# Substitutions in a nanobody against a BolA family protein

A tyrosine on a helix sits at the heart of this site, offering a ring to lean on and a hydroxyl for hydrogen bonds. It belongs to the target, a BolA family transcriptional regulator from Pseudomonadota. The binder is a nanobody.

Target sequence: MSVIISAQAMDAALRQRLAPTRLEVIDESYQHAGHAGANDSGVGTHFRVRIAGPAFDGKTRVARHRLVYDALQDFIDQGVHAIAIEVL

Starting nanobody: QVQLQESGGGLVQPGGSLRLSCAASGFTLSDASNYWVRQAPEKGLEWVSTIYSDGGKKYYKESVKGRFTVSRDNAKNTLYLQMNSLKPEDAAQYYCATLLILSDSESLYYRGQGTQVTVSS

The predicted pose of the binder on its target:
């Protein structure tokens, strides 16, 4: 099945897996798409996640970031190009 | 801005060799965990190899051990994958990827655009 990676799907997965108190998932793909004509389809490739919640309490810097990327592993496996994480 | 650009793919016969390159810009490869991953038709991304920042420890998928070597040239900020004794099952789009922690609050996962490796008799 062809999977389209969406900000909505990532948002839902993060909410389910990490129960954040703050979450914003932004599709930034258009900022990285080429501008060479009508064939540009820059969607679903670059995402920014801004997240906060009790799941991060008591964790080191590396552990906090690792936790978020582990929760997104299936999107990484589907071939997402970039994920920027901001732990608030 | 972070970028990774792979090159060195091509067509090779079984038993042949290729050396893939991944030129990084916008960050220092030795500060990050760097990976080679690959994707064959009808499959998801498959991890191939990792080289870590901490002294450059290297890890390989079992099926490529002894045949593939990951390395990093810090002066050129370039990651390499030397692939020897190539098999048809190694045919795939190969990507380099990085996980970079930028600050206490910010990190980035980034995967390049890939280079195609084709193995045919």
């Amino acid at each position: 099945m062809s999977v389209i990676i969406s900000a909505q799907a990532m948002d839902a997965a993060l909410r389910q897996r990490l129960a954040p108190t703050r979450l914003e998932v932004i599709d930034e793909s258009y900022q990285h798409a080429g501008h060479a004509g009508a064939n540009d389809s820059g969607v679903g490739t670059h995402f920014r996640v801004r997240i906060a919640g009790p799941a991060f309490d008591g964790k080191t810097r590396v552990a906090r970031h690792r936790l978020v990327y582990d929760a997104l592993q299936d999107f990484i496996d589907q071939g997402v190009h970039a994920i920027a994480i901001e732990v608030l | 801005q972070v970028q990774l650009q792979e090159s060195g793919g091509g067509l090779v016969q079984p038993g042949g060799s290729l050396r893939l390159s991944c030129a990084a810009s916008g960050f220092t490869l030795s500060d990050a965990s760097n990976y080679w991953v690959r994707q064959a038709p009808e499959k998801g991304l498959e991890w191939v190899s990792t080289i870590y920042s901490d002294g450059g420890k290297k890890y390989y998928k079992e099926s490529v051990k002894g045949r593939f070597t990951v390395s990093r040239d810090n002066a050129k900020n370039t990651l390499y994958l030397q692939m020897n004794s190539l098999k048809p099952e190694d045919a795939a789009q190969y990507y380099c990827a990085t996980l970079l922690i930028l600050s206490d609050s910010e990190s980035l996962y980034y995967r390049g655009q890939g280079t195609q490796v084709t193995v045919s008799s």

Numbering runs sequentially along each chain, without an antibody scheme, and the tyrosine is target Y69. The nanobody's third binding loop, CDR3, meets that helix and pairs its backbone with target I83, I85 and V87 on a nearby strand. Each design is compared with the best so far, called the working design. All structures and binding effects here come from calculation rather than experiment.

## 1. D104Q

Binder D104, in CDR3, rests against target R61 and forms a salt bridge with it, while its backbone hydrogen-bonds to target R64 and H65. What happens with D104Q?

Predicted binding is much weaker. No reliable pose emerges, so the new contacts are unknown. Glutamine is longer and uncharged, which makes loss of the salt bridge a likely cause.

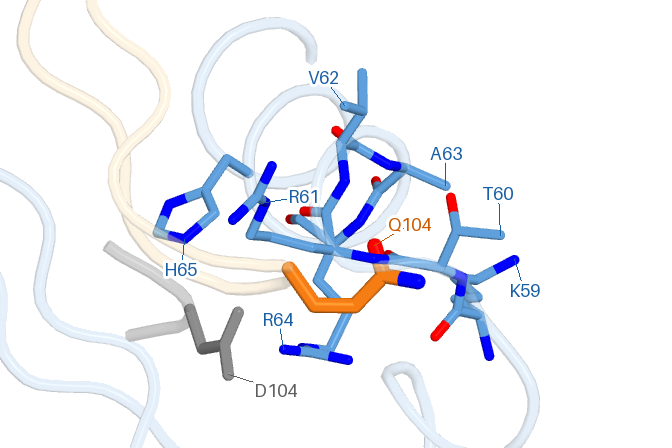
D104Q is overlaid on the earlier pose near target R61, R64 and H65, with the old side chain gray, the new one orange and target residues blue. The close-ups each come from a single predicted structure, whose polar contacts are dashed; a bond that most other predictions lack is treated as absent in the text.

## 2. S33D

Binder S33, in CDR1, has no lasting contact with the target. What does a negative charge do here, in S33D?

The substitution is predicted to be harmless but no real help, and it is not kept. D33 forms a salt bridge with target R66, and binder Y35, Y52 and L99 gain contacts along that helix. However, binder S107 loses its hold on target Y69, so gains and losses may cancel.

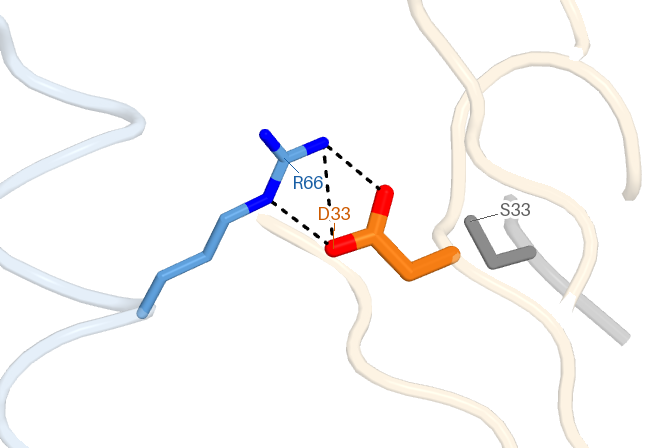
S33D is shown with target R66.

## 3. I101F+S105D

In CDR3, I101 lies against target R61 and V62, and S105 pairs its backbone with target V87. How does I101F+S105D fare?

This design is predicted to bind more tightly and becomes the working design. F101 keeps both contacts and also reaches target H65, while D105 preserves the backbone pairing. Binder D104 loses its backbone bonds to target R64 and H65. The larger ring plausibly covers the helix better, but this comparison cannot separate the two substitutions.

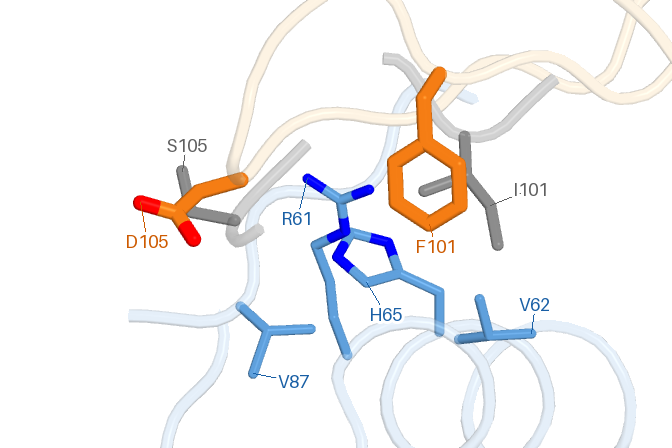
I101F+S105D is shown with target R61, V62, H65 and V87.

## 4. S107V+L108Y

Binder S107 nestles against target H65 and Y69, hydrogen-bonds to both and pairs its backbone with target I85. Its CDR3 neighbor L108 touches target A84 and bonds to Y69 through its backbone. What follows from S107V+L108Y?

The modelled interaction gets much weaker, and the nanobody cannot be placed with confidence. Valine lacks serine's hydroxyl, and tyrosine needs more room than leucine. Either change, or both, could be responsible.

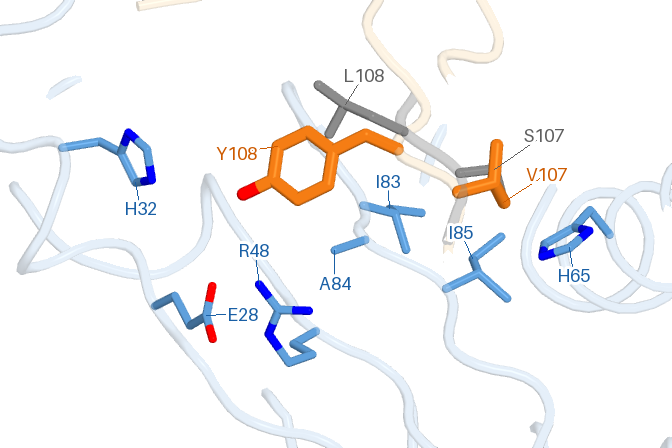
S107V+L108Y appears with target residues including H65, I83, A84 and I85.

## 5. L99Y+E106Y

In CDR3, L99 leans on target Y69. Binder E106 forms a salt bridge with target R48 but also lies against the like-charged target E86. What is the effect of L99Y+E106Y?

The pair is predicted to be very harmful. Y99 still meets Y69, while Y106 hydrogen-bonds to R48 and covers target A84, I85 and E86. Elsewhere, binder D105 gains a salt bridge with target R64, and binder R111 stops resting on target G79. Losing the charge pair with R48 may outweigh the gains, though extra bulk at position 99 could also be to blame.

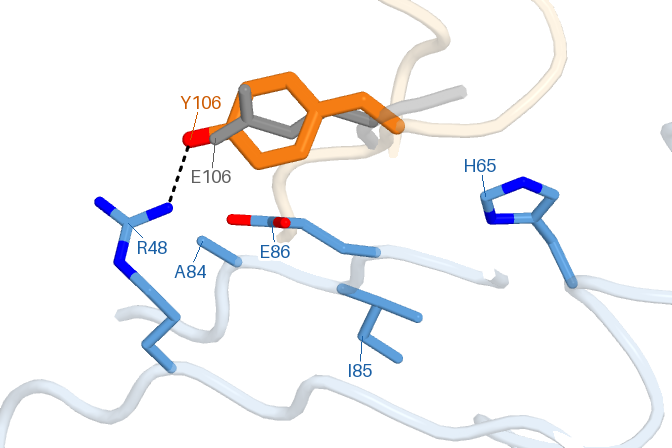
E106Y is shown with target R48, A84, I85 and E86.

## 6. L108E

Binder L108 sets its side chain on target A84 and offers its backbone to target Y69. How does the interface respond to L108E?

Predicted binding is weaker. E108 still touches A84, but the backbone bonds from binder positions 108 and 109 to Y69 disappear, as does one from binder R111 to target H81. Binder D104 regains contacts with the helix. A carboxylate is probably a poor partner for alanine's nonpolar methyl group.

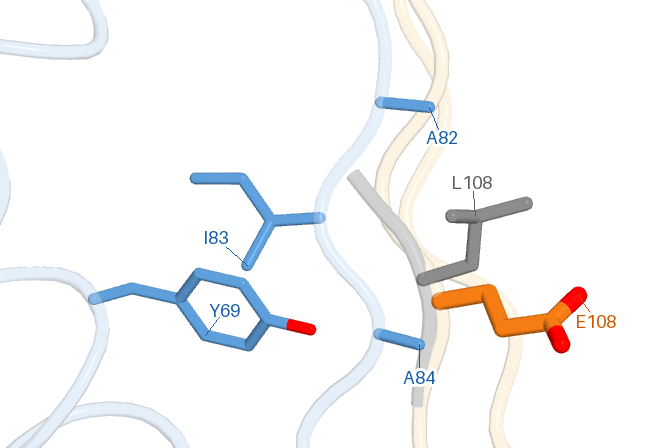
L108E is shown with target Y69, A82, I83 and A84.

## 7. D104W

In the working design, the only steady contact of binder D104 is its salt bridge with target R61. What comes of placing a large aromatic ring there, with D104W?

The design is predicted to bind much more weakly, and it has no trustworthy pose. Glutamine and tryptophan differ greatly yet fare alike, which suggests that this position needs what both remove: a short, negatively charged side chain facing R61.

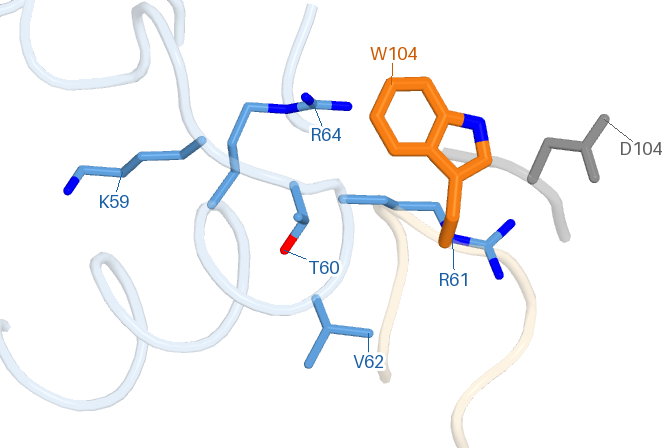
D104W is overlaid on the earlier pose near target T60, R61, V62 and R64.

## 8. K57G+D105S

Binder K57, in CDR2, makes no consistent target contact, and binder D105 meets target V87 through its backbone alone. What does K57G+D105S do?

Predicted binding is about the same, so the working design stays. G57 makes no steady contact either, and S105 keeps the bond to V87, which needs no particular side chain. This points to I101F as the source of the gain in design 3, unless K57G masks an effect here.

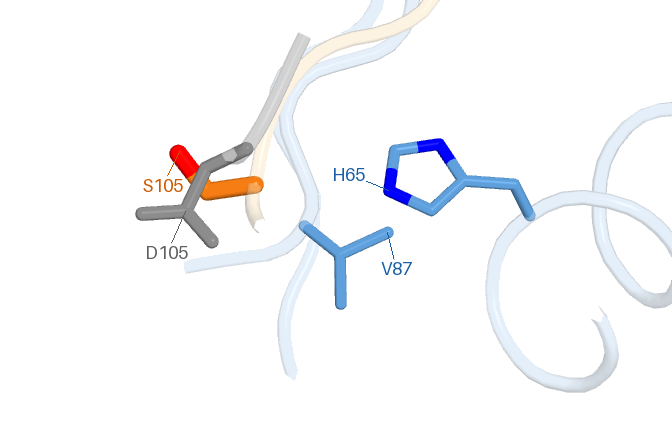
D105S is shown with target H65 and V87.

## 9. D105N+L108M

Binder D105 pairs with the backbone of target V87, while binder L108 contacts target A84 and Y69. Where does D105N+L108M leave the design?

The modelled interaction gets weaker. N105 keeps the pairing and M108 still reaches A84, but binder positions 107, 108 and 109 all lose their backbone bonds to Y69. Since position 105 appears to tolerate a neutral residue, the flexible methionine is the likelier cause, although it is not tested alone.

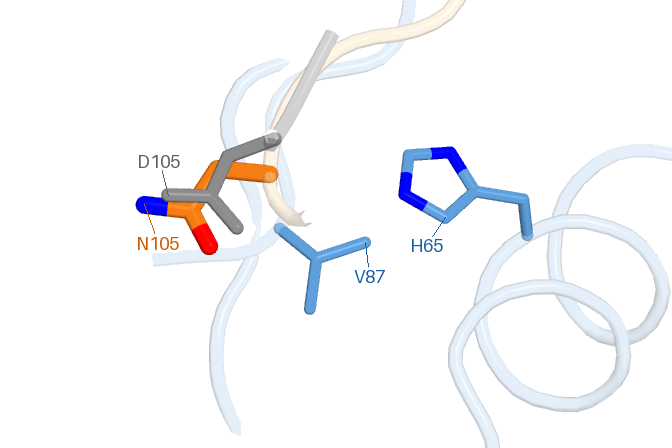
D105N appears beside target H65 and V87.

## 10. K58I

Binder K58, in CDR2, has no regular partner on the target. What happens when K58I trades its positive charge for a branched, nonpolar side chain?

The substitution is predicted to be helpful and joins the working design. I58 has no steady target contact either, so the contacts do not explain the gain.

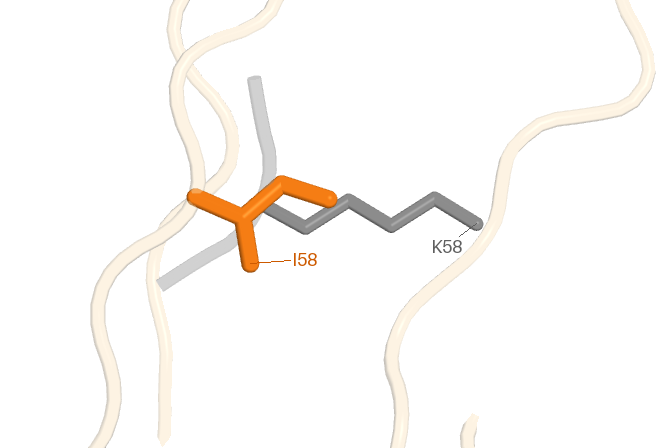
K58I is shown with no target residue close enough to draw.

## 11. L108V

In the new working design, binder L108 contacts only target A84. How does L108V, smaller but still nonpolar, compare?

It is predicted to bind more weakly. V108 still touches A84, and binder D104 now also rests against target R61, so no lost contact accounts for the result. Valine is shorter and branches nearer the backbone, and it may fit the strand's surface less snugly.

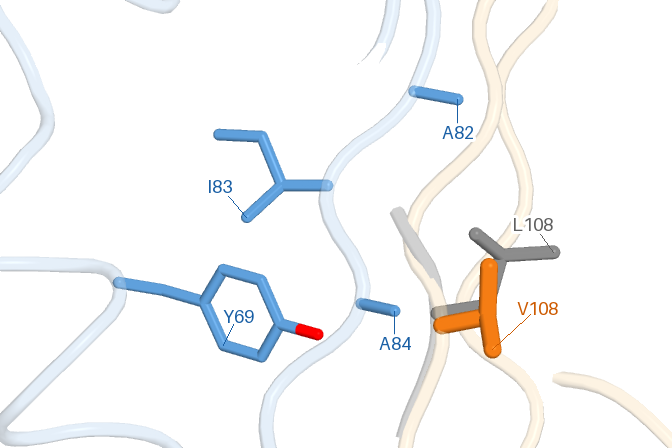
L108V appears with target Y69, A82, I83 and A84.

## 12. S107M

Binder S107 sits against target H65 and Y69, hydrogen-bonding to each, and pairs with the backbone of target I85. What does the longer side chain of S107M bring?

Predicted binding is weaker. M107 still touches both rings and keeps the pairing with I85, but its hydrogen bonds to H65 and Y69 are gone. Binder D105 picks up a backbone bond to H65. This spot seems to suit a small hydroxyl-bearing residue, a reading that also fits design 4.

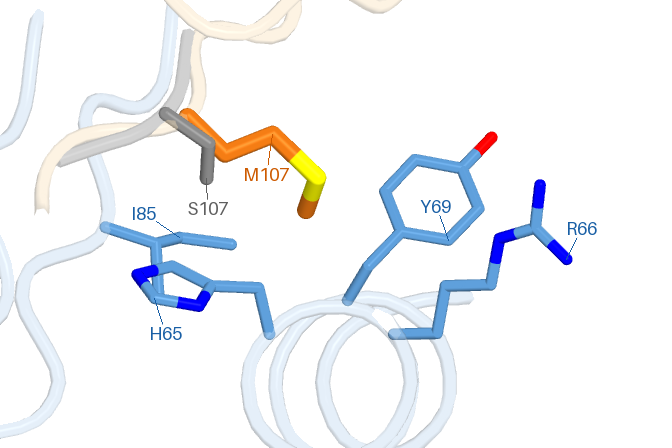
S107M is shown with target H65, R66, Y69 and I85.

## 13. L108F

Binder L108 lies on target A84, close to target A82 on the same strand. What is the result of introducing a ring with L108F?

This substitution is predicted to be harmful. F108 spans both alanines, and binder D104 gains helix contacts. However, binder Y109 loses its backbone bond to target Y69, and L45 of the nanobody framework loses its backbone bond to target D77. Making room for the ring may shift the binder enough to disturb these bonds.

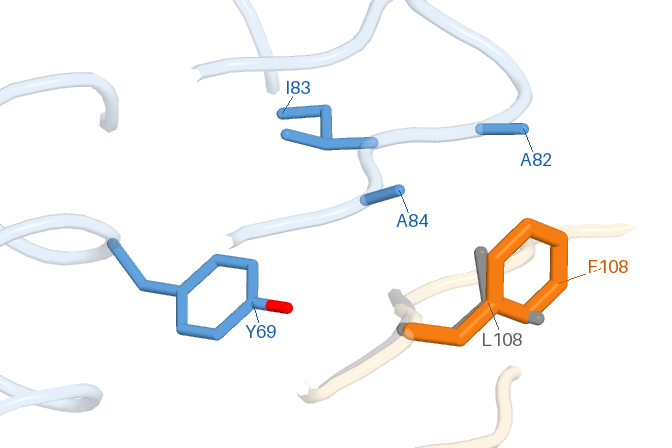
L108F is shown beside target Y69, A82, I83 and A84.

## 14. L108W

Tryptophan offers target A84 a broader surface than binder L108 does. How does L108W turn out?

The modelled interaction gets much weaker. W108 contacts only A84, and the gains and losses elsewhere match those with phenylalanine. The contacts alone hardly explain the larger penalty, but the bigger ring may be harder to accommodate. With valine also disfavored, shape appears to matter as well as nonpolar character.

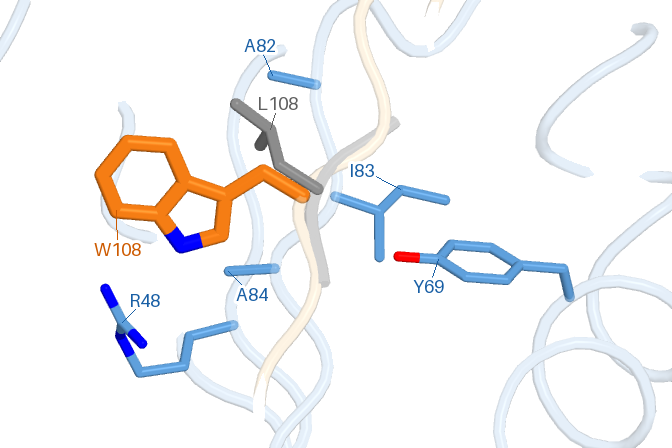
L108W is shown with target R48, Y69, A82, I83 and A84.

## 15. L99I

Binder L99, early in CDR3, presses against target Y69. What changes when L99I moves the side chain's branch point?

The design is predicted to bind more weakly. I99 only grazes Y69. The two side chains have the same atoms, but leucine branches farther from the backbone and probably brings more surface to the tyrosine.

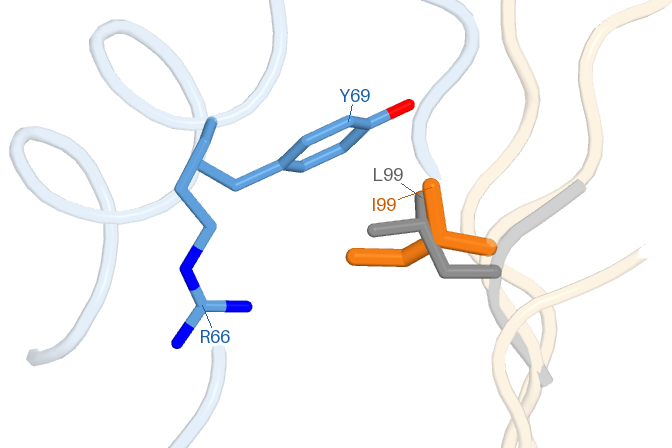
L99I is shown with target R66 and Y69.

## 16. Y52E

Binder Y52, in CDR2, makes no persistent target contact in the working design. What does Y52E, an acid in place of a ring, do?

Predicted binding is stronger, and the substitution is kept. E52 has no steady partner, so direct contacts offer no explanation. Like K58I, it makes CDR2 more negative, which might suit the target's arginine-rich helix at a distance. That idea is tentative, since the added charge of S33D brings no net gain.

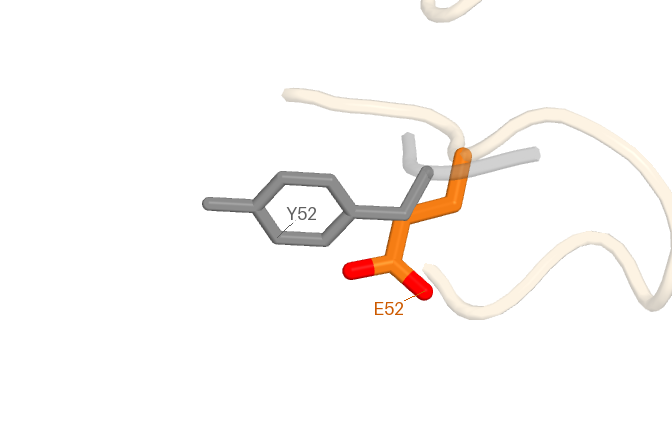
Y52E is shown with no target residue near enough to draw.

## The best design and what the target favors

The best design carries Y52E+K58I+I101F+S105D. It is predicted to bind much more tightly than the start, with moderate confidence in the modelled interface.

Final sequence: QVQLQESGGGLVQPGGSLRLSCAASGFTLSDASNYWVRQAPEKGLEWVSTIESDGGKIYYKESVKGRFTVSRDNAKNTLYLQMNSLKPEDAAQYYCATLLFLSDDESLYYRGQGTQVTVSS

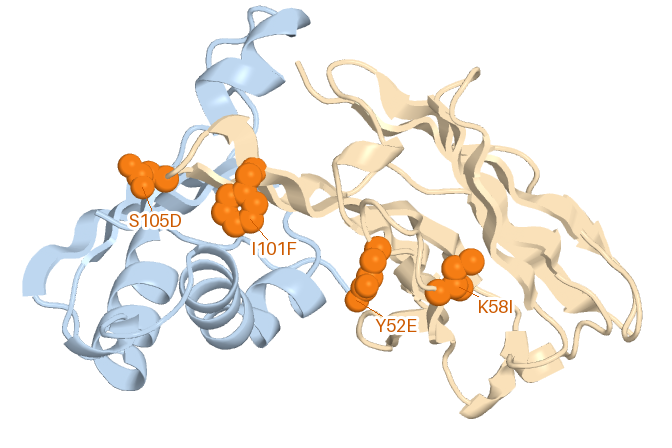
The whole final complex has the target in pale blue, the binder in pale orange and the side chains that differ from the start as orange spheres.

The predictions favor a binder that runs along the target's strand and adjoining loop, with the backbones of binder positions 105, 107, 109 and 111 paired to target V87, I85, I83 and H81. Around target Y69, they favor binder L99 and Y109 for close contact and a small S107 for hydrogen bonds. Leucine is the preferred residue of those tried at binder position 108, over target A84, and phenylalanine at binder position 101 probably helps by covering target R61, V62 and H65.

Among charges, they favor binder D104 opposite target R61 and, less certainly, binder E106 opposite target R48. Binder position 105 appears to accept serine or aspartate, while E52 and I58 in CDR2 help without steady contacts. The predictions argue against removing the acid at binder position 104, replacing the hydroxyl at 107 with nonpolar bulk, moving the branch at 99, or putting a shorter, acidic or aromatic side chain at 108.